# A Helical Minibinder Against a Winged Helix-Turn-Helix Domain

The starting design, a 79-residue minibinder, laid its second and third helices against a winged helix-turn-helix domain-containing protein from an unclassified Nocardioides. Every structure and binding outcome described here was computed, and none comes from measurement.

Target sequence: MLEVQDIRIDPATRRAWKGGDEVVLSRKEFDLVHALISRAGDIVTRDELMRDVWHTTFWTSSKTIDVHLGWVRRKLGDDSRRPHLITTIRGQGLRFEKEAPATKV

Starting binder sequence: SEERRREKLRMIAEAKEALENIEKYSEEQLKKRAEYFEKEMERMAKREGPNALLTLVFDLIHEFAQRAQRVVLRRRAEQ

The predicted pose of the binder on its target:
Amino acid sequence: MLEVQDIRIDPATRRAWKGGDEVVLSRKEFDLVHALISRAGDIVTRDELMRDVWHTTFWTSSKTIDVHLGWVRRKLGDDSRRPHLITTIRGQGLRFEKEAPATKV
Amino acid sequence: SEERRREKLRMIAEAKEALENIEKYSEEQLKKRAEYFEKEMERMAKREGPNALLTLVFDLIHEFAQRAQRVVLRRRAEQ
């Protein structure tokens, strides 16, 4: 069982929750969240995500990361008007934030 | 829409056929099919958000890419 902010996942059952509400994630969506949340606070590179989640290095572009990230953000309510859960670090990779970023007033 | 639903069903059928025949393809054919599937996946994702059929399309395409890589690596090791 892993929990960061209000996101909780159970790798044994492949279930996920946002707050108290269960969220249905596809296999790749779950694997993406799992890879990021298990290393919360650290940058996970795009190359690492392609290896760990998609298990392929030959002909699959990393664009699939962006597609699934968009879907994950929507399902977890992670957008620009709420505290960010997953930050894109341009040129490097993705980071699951341990705490919501402060928002200027 | 019904057109998008038919398109997803067609892609599912194409991916399943490719998986079924994966051992018959040359390395070049595997590459071309993986590239085709990648382009179709990107195009479909730009048009609509997540839904059950689209998720199935993407899951099958990713399975093809994984198995294609395993086929290539196995063949190279046998040479």
């Amino acid at each position: 069982m892993l929990e960061v902010q209000d996101i909780r996942i159970d790798p044994a059952t492949r279930r996920a929750w946002k707050g108290g509400d269960e969220v249905v994630l596809s296999r790749k969506e779950f694997d993406l969240v799992h890879a990021l949340i298990s290393r919360a606070g650290d940058i996970v590179t795009r190359d690492e995500l392609m290896r760990d989640v998609w298990h392929t290095t030959f002909w699959t572009s990393s664009k699939t990361i962006d597609v699934h990230l968009g879907w994950v953000r929507r399902k977890l309510g992670d957008d620009s008007r709420r505290p960010h859960l997953i930050t894109t670090i341009r040129g490097q990779g993705l980071r699951f934030e341990k705490e919501a970023p402060a928002t200027k007033v | 829409s019904e057109e998008r639903r038919r398109e997803k069903l067609r892609m599912i059928a194409e991916a399943k056929e490719a998986l079924e025949n994966i051992e018959k393809y040359s390395e070049e054919q595997l590459k071309k099919r993986a590239e085709y599937f990648e382009k179709e996946m990107e195009r479909m994702a730009k048009r609509e958000g997540p839904n059950a059929l689209l998720t199935l399309v993407f899951d099958l395409i990713h399975e093809f890419a994984q198995r294609a890589q395993r086929v290539v690596l196995r063949r190279r090791a046998e040479q």

On binder helix 2, L30, K31 and A34 rested on target W59, E38 hydrogen-bonded to target S61, and E42 formed a salt bridge with target K63. Binder P50, in the connecting loop, joined L54 and F58 of helix 3 against target W71. Farther along, binder H62 and Q66 met target W54, while Q69, V72 and L73 gathered around target F58.

Each mutant was built on the best design so far, called the current lead, and compared with it. Substitutions always refer to the binder.

## The edges and center of the binding face

For E27L/M41N/P50F/R76M, the predicted outcome was a large loss of affinity. The mutant could not be placed reliably on the target. Of the original residues, only P50 had made a firm contact, with target W71, but the loss cannot be assigned to any one substitution.

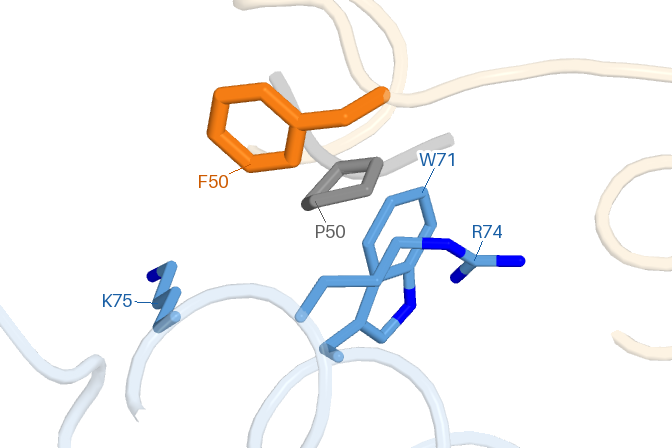
P50F near target W71, R74 and K75, with the old side chain in gray, the new one in orange and target residues in blue. The close-ups each come from a single predicted structure, whose polar contacts are dashed; a bond that most other predictions lack is treated as absent in the text.

With E38T/P50Y/H62Y/R76I, the design became a weaker predicted binder. Binder T38 hydrogen-bonded to the backbone of target W59 in place of S61, Y50 reached target K75, and Y62 kept touching target W54 and T64 without histidine's hydrogen bonds to them. The salt bridge from binder E42 also disappeared. The added aromatic surface may not have repaid these polar losses.

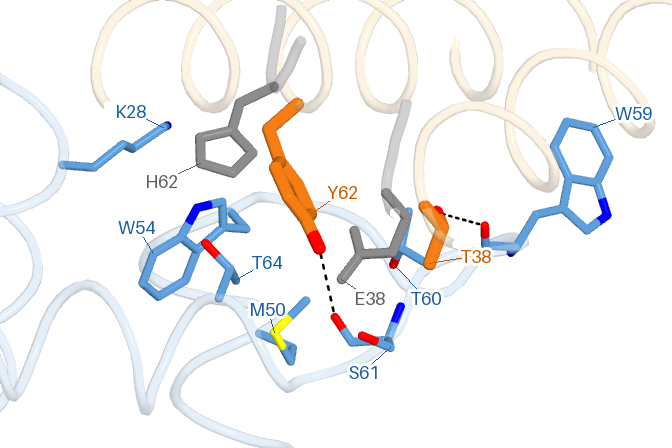
H62Y and E38T among target W54, W59, T60, S61 and T64.

Under E42R/G49A/V72I/L73A, predicted binding moved sharply downward, and no dependable complex emerged. Arginine put a positive charge where binder E42 had paired with target K63, and alanine shortened a side chain that had lain against target F58. Either could have contributed, as could the other two changes.

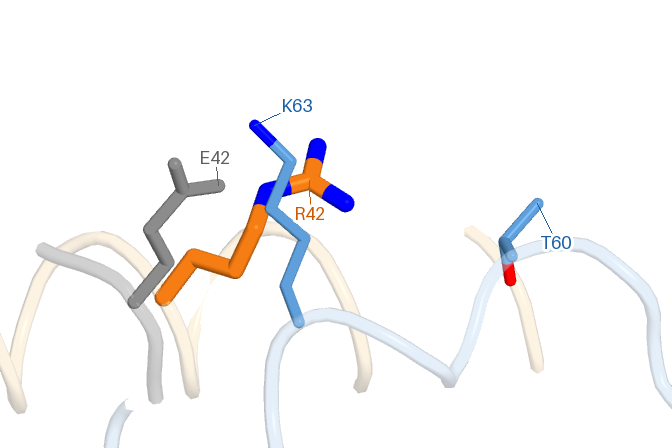
E42R beside target T60 and K63.

With H62S, predicted binding went up. Histidine, in the middle of helix 3, had hydrogen-bonded to target W54 and T64. Serine kept the bond to W54 and touched target K28 and W59, while binder K31 and A34 shifted their packing from target W59 to F58. A small polar side chain probably let the surfaces settle together more comfortably. This mutant became the current lead.

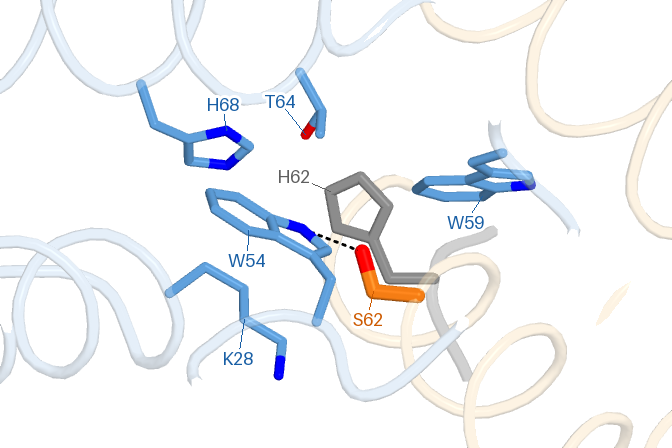
H62S with target K28, W54, W59, T64 and H68.

## Helix 2 and the connecting loop

The E38Q/P50E pair left predicted affinity about the same, and the lead was kept. Binder Q38 preserved the hydrogen bond to target S61, suggesting that this contact did not need a charge. Binder E50 still touched target W71 and gained a salt bridge to K75, but its proximity to the target's negative E29 may have offset that gain.

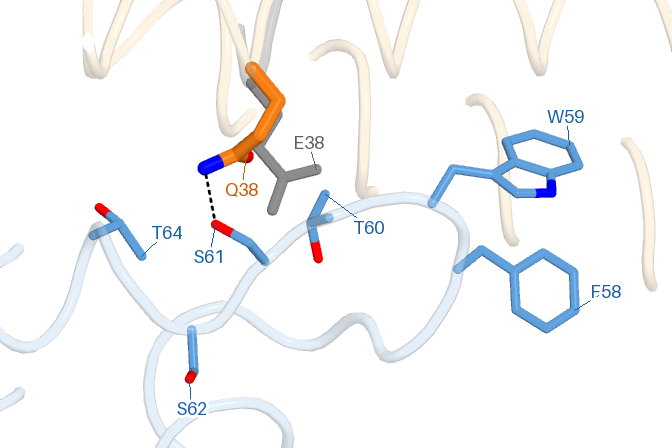
E38Q near target W59, T60, S61 and S62.

Mutant A34R/A45Y/P50S/A68I was classed as strongly affinity-lowering in the prediction. Binder A34 had lain against target F58 and made a backbone hydrogen bond to W59, whereas arginine only grazed that loop. Binder Y45 added a hydrogen bond to target R74, I68 reached target W59, and S50 stayed on target W71. Enlarging three alanines at once may have crowded the interface.

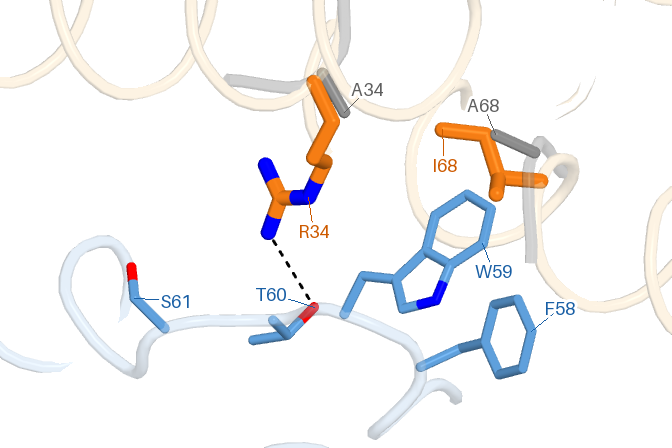
A34R and A68I near target F58, W59, T60 and S61, with the old binder overlaid on the new pose.

## Helix 3 and the target's aromatic residues

For P50Q/F58A/A65L/Q66E, the predicted outcome was a large gain of affinity, with a shift in the binder's pose. Binder Q50 hydrogen-bonded to target E29, and both it and the small A58 touched target W71. The backbone hydrogen bond from binder position 65 moved from target T56 to W59. Binder E66 formed a salt bridge with target K28 and lay against W54 and H55. Better polar pairing and less bulk at 58 plausibly worked together, and all four substitutions entered the current lead.

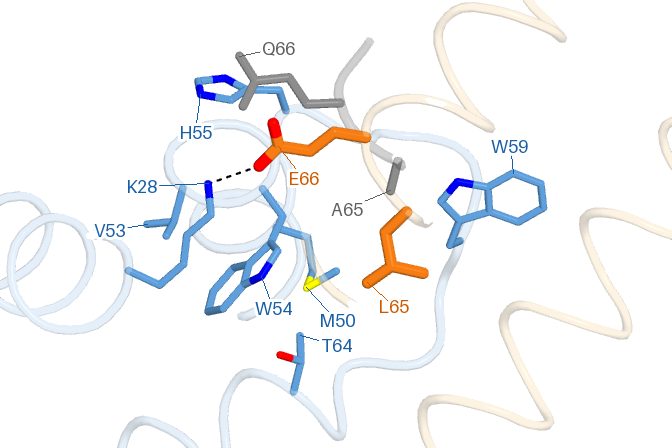
Q66E and A65L among target K28, M50, V53, W54, H55 and W59.

Swapping in S62E/R76F gave a much weaker predicted binder, with no trustworthy placement. Binder S62 had hydrogen-bonded to target W54, and R76 had rested on target F58. Glutamate may have been too large for a site that had preferred serine to histidine, although its effect was not separated from phenylalanine's.

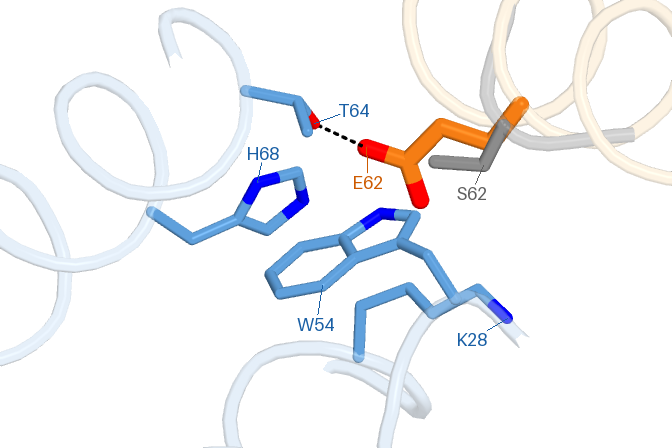
S62E near target K28, W54, T64 and H68.

Under T55E/Q69G, predicted binding moved upward. Binder E55 lay against target W71, which threonine had only brushed. Glycine gave up glutamine's hydrogen bonds to target T57 and the F58 backbone, and binder E38 switched its hydrogen bond from target S61 to S62. Removing the side chain at 69 may have given this target loop room, though neither substitution was tested alone. Both were carried into the current lead.

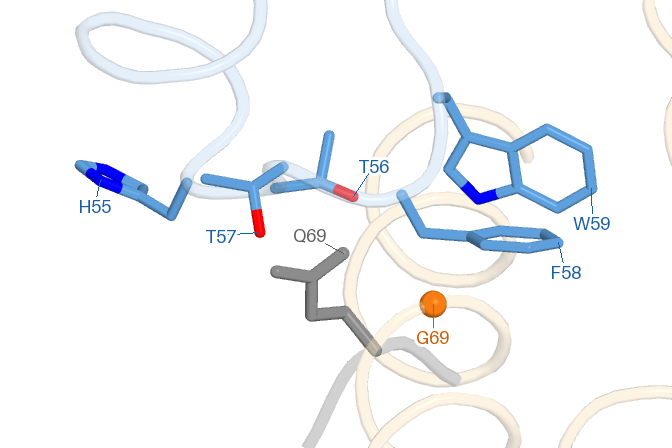
Q69G beside target H55, T56, T57, F58 and W59.

## Charged side chains around the rim

With E42V/E55D, predicted binding stayed roughly put, as did the lead. Binder V42 kept touching target K63 without a salt bridge. The shorter D55 lost contact with target W71 and sat near the like-charged target E29. Neither lost interaction appeared essential.

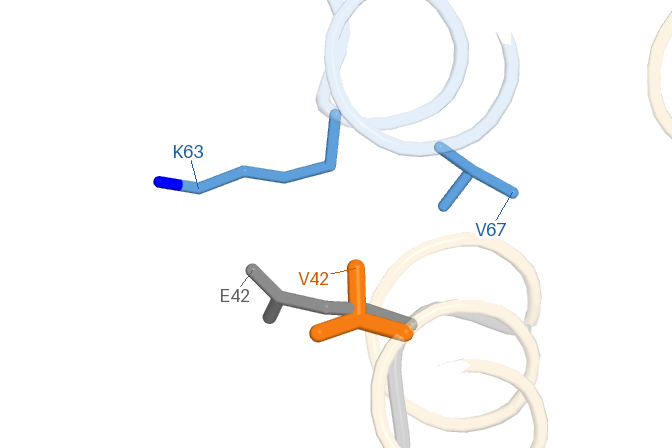
E42V with target K63 and V67.

The R76E substitution essentially spared predicted affinity and was not adopted. Arginine, near the end of helix 3, had rested on target F58, while glutamate found no steady partner. That peripheral contact probably contributed little.

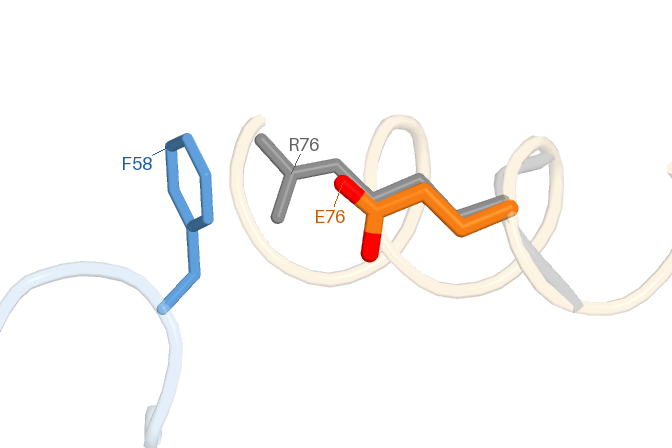
R76E near target F58.

## Facing the target's H55 to S62 loop

Mutant L65P/G69E was predicted to be strongly affinity-lowering and yielded no reliable complex. Binder L65 had supplied packing and a backbone hydrogen bond to target W59. Proline tends to break a helix, and glutamate restored bulk where glycine had left space, so both were plausible causes.

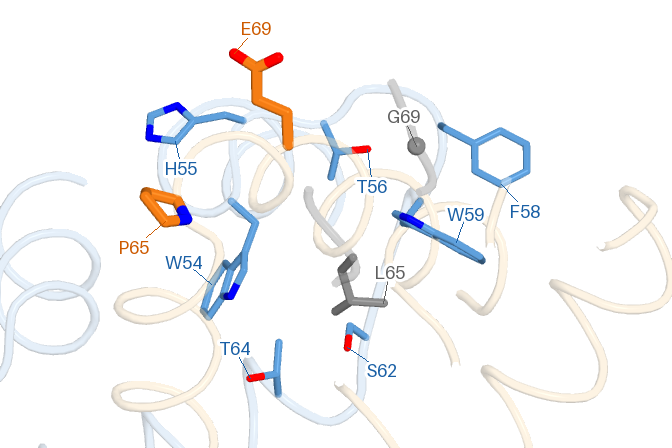
L65P and G69E near target W54, T56, F58 and W59, with the mutant overlaid on the earlier design's pose.

For E27S/L65V, the prediction was a large loss of affinity. Binder position 27 gave up only a glancing contact with target F58. Valine, however, lost both of leucine's interactions with target W59 and merely skimmed target M50 and T56, while binder E38 returned from target S62 to S61. The shorter, branched side chain at 65 was the likelier cause.

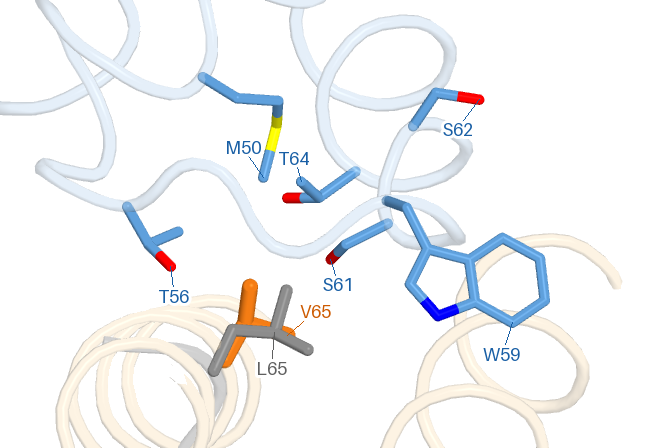
L65V among target M50, T56, W59, S61 and S62.

## Along the target's K63 to W71 helix

Introducing E42P/S62K produced a much weaker predicted binder. Binder P42 still touched target K63, but lost the salt bridge and probably strained helix 2. Binder K62 lost serine's hydrogen bond to target W54 and brought a long, positive side chain against target K28. Since valine had been tolerated at 42, backbone strain or a poor fit at 62 seemed likelier explanations than the missing salt bridge.

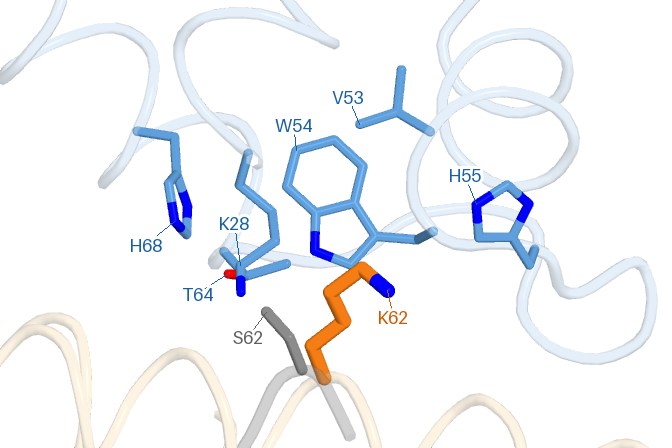
S62K near target K28, V53, W54, T64 and H68.

Under A58F, which restored the starting residue, predicted binding moved sharply downward. Phenylalanine touched target V67 as well as W71, and binder Q50 gained a hydrogen bond to target K75, while binder E55 left W71. These contacts alone did not explain so large a drop. The ring may have prevented the close approach that alanine allowed.

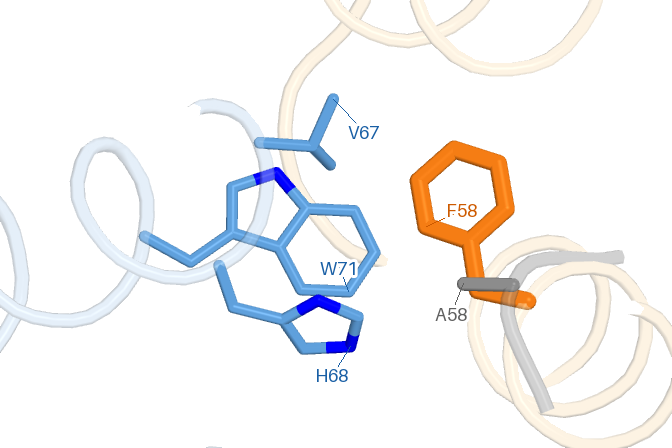
A58F against target V67, H68 and W71.

With E38R/E66M/L73F/R76V, predicted binding went down steeply, and no credible pose remained. Arginine replaced the binder glutamate that had hydrogen-bonded to target S62 beside the positive K63. Methionine could not preserve the salt bridge to target K28, and both remaining substitutions altered residues touching target F58. Their individual shares were unresolved.

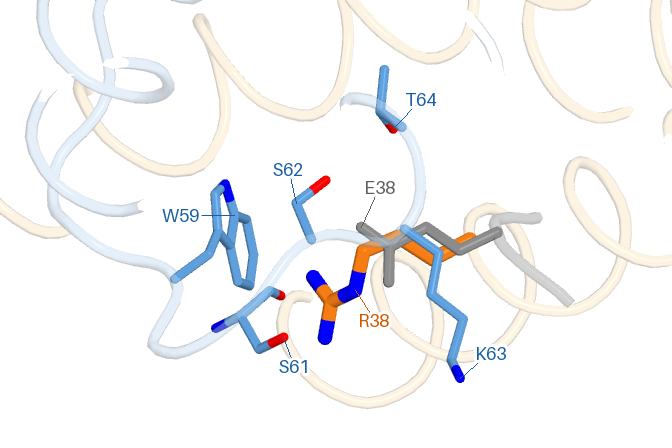
E38R near target W59, S61, S62, K63 and T64.

## What the target favors

The best design carried P50Q/T55E/F58A/H62S/A65L/Q66E/Q69G. Its interface was modelled with confidence, and its predicted binding was far better than that of the starting design.

Final binder sequence: SEERRREKLRMIAEAKEALENIEKYSEEQLKKRAEYFEKEMERMAKREGQNALLELVADLISEFLERAGRVVLRRRAEQ

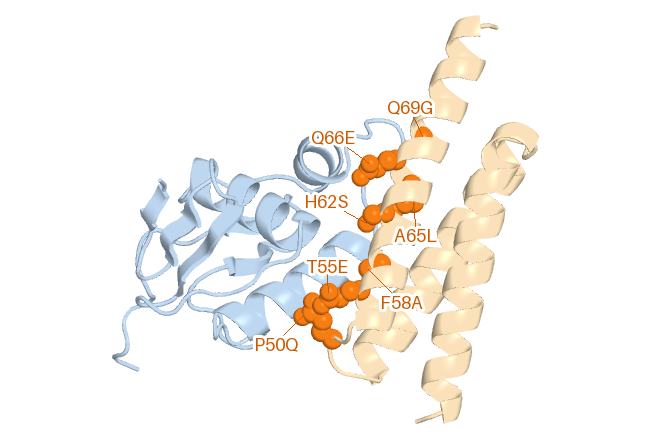
The final complex, with the target in pale blue, the binder in pale orange and side chains that differ from the start as orange spheres.

The predictions favored small side chains in the middle of binder helix 3: alanine at 58 against target W71, and serine at 62 hydrogen-bonded to target W54. These were the two preferences isolated by single substitutions. Grouped changes also supported leucine at 65 against target W59, glutamate at 66 paired with target K28, glutamine at 50 bonded to target E29, and glycine at 69.

Around this core, binder K31 and A34 covered target W59, M41 and A45 met target V67, L54 touched target W71, and V72 and L73 lay on target F58. A hydrogen-bonding residue at binder position 38 suited the target's loop serines, while positions 42, 55 and 76 tolerated some variation.

The predictions argued against bulk at binder positions 58 and 62. Less directly, they warned against shortening L65, placing proline within the contacting helices, and pointing positive charges at target K28 or K63.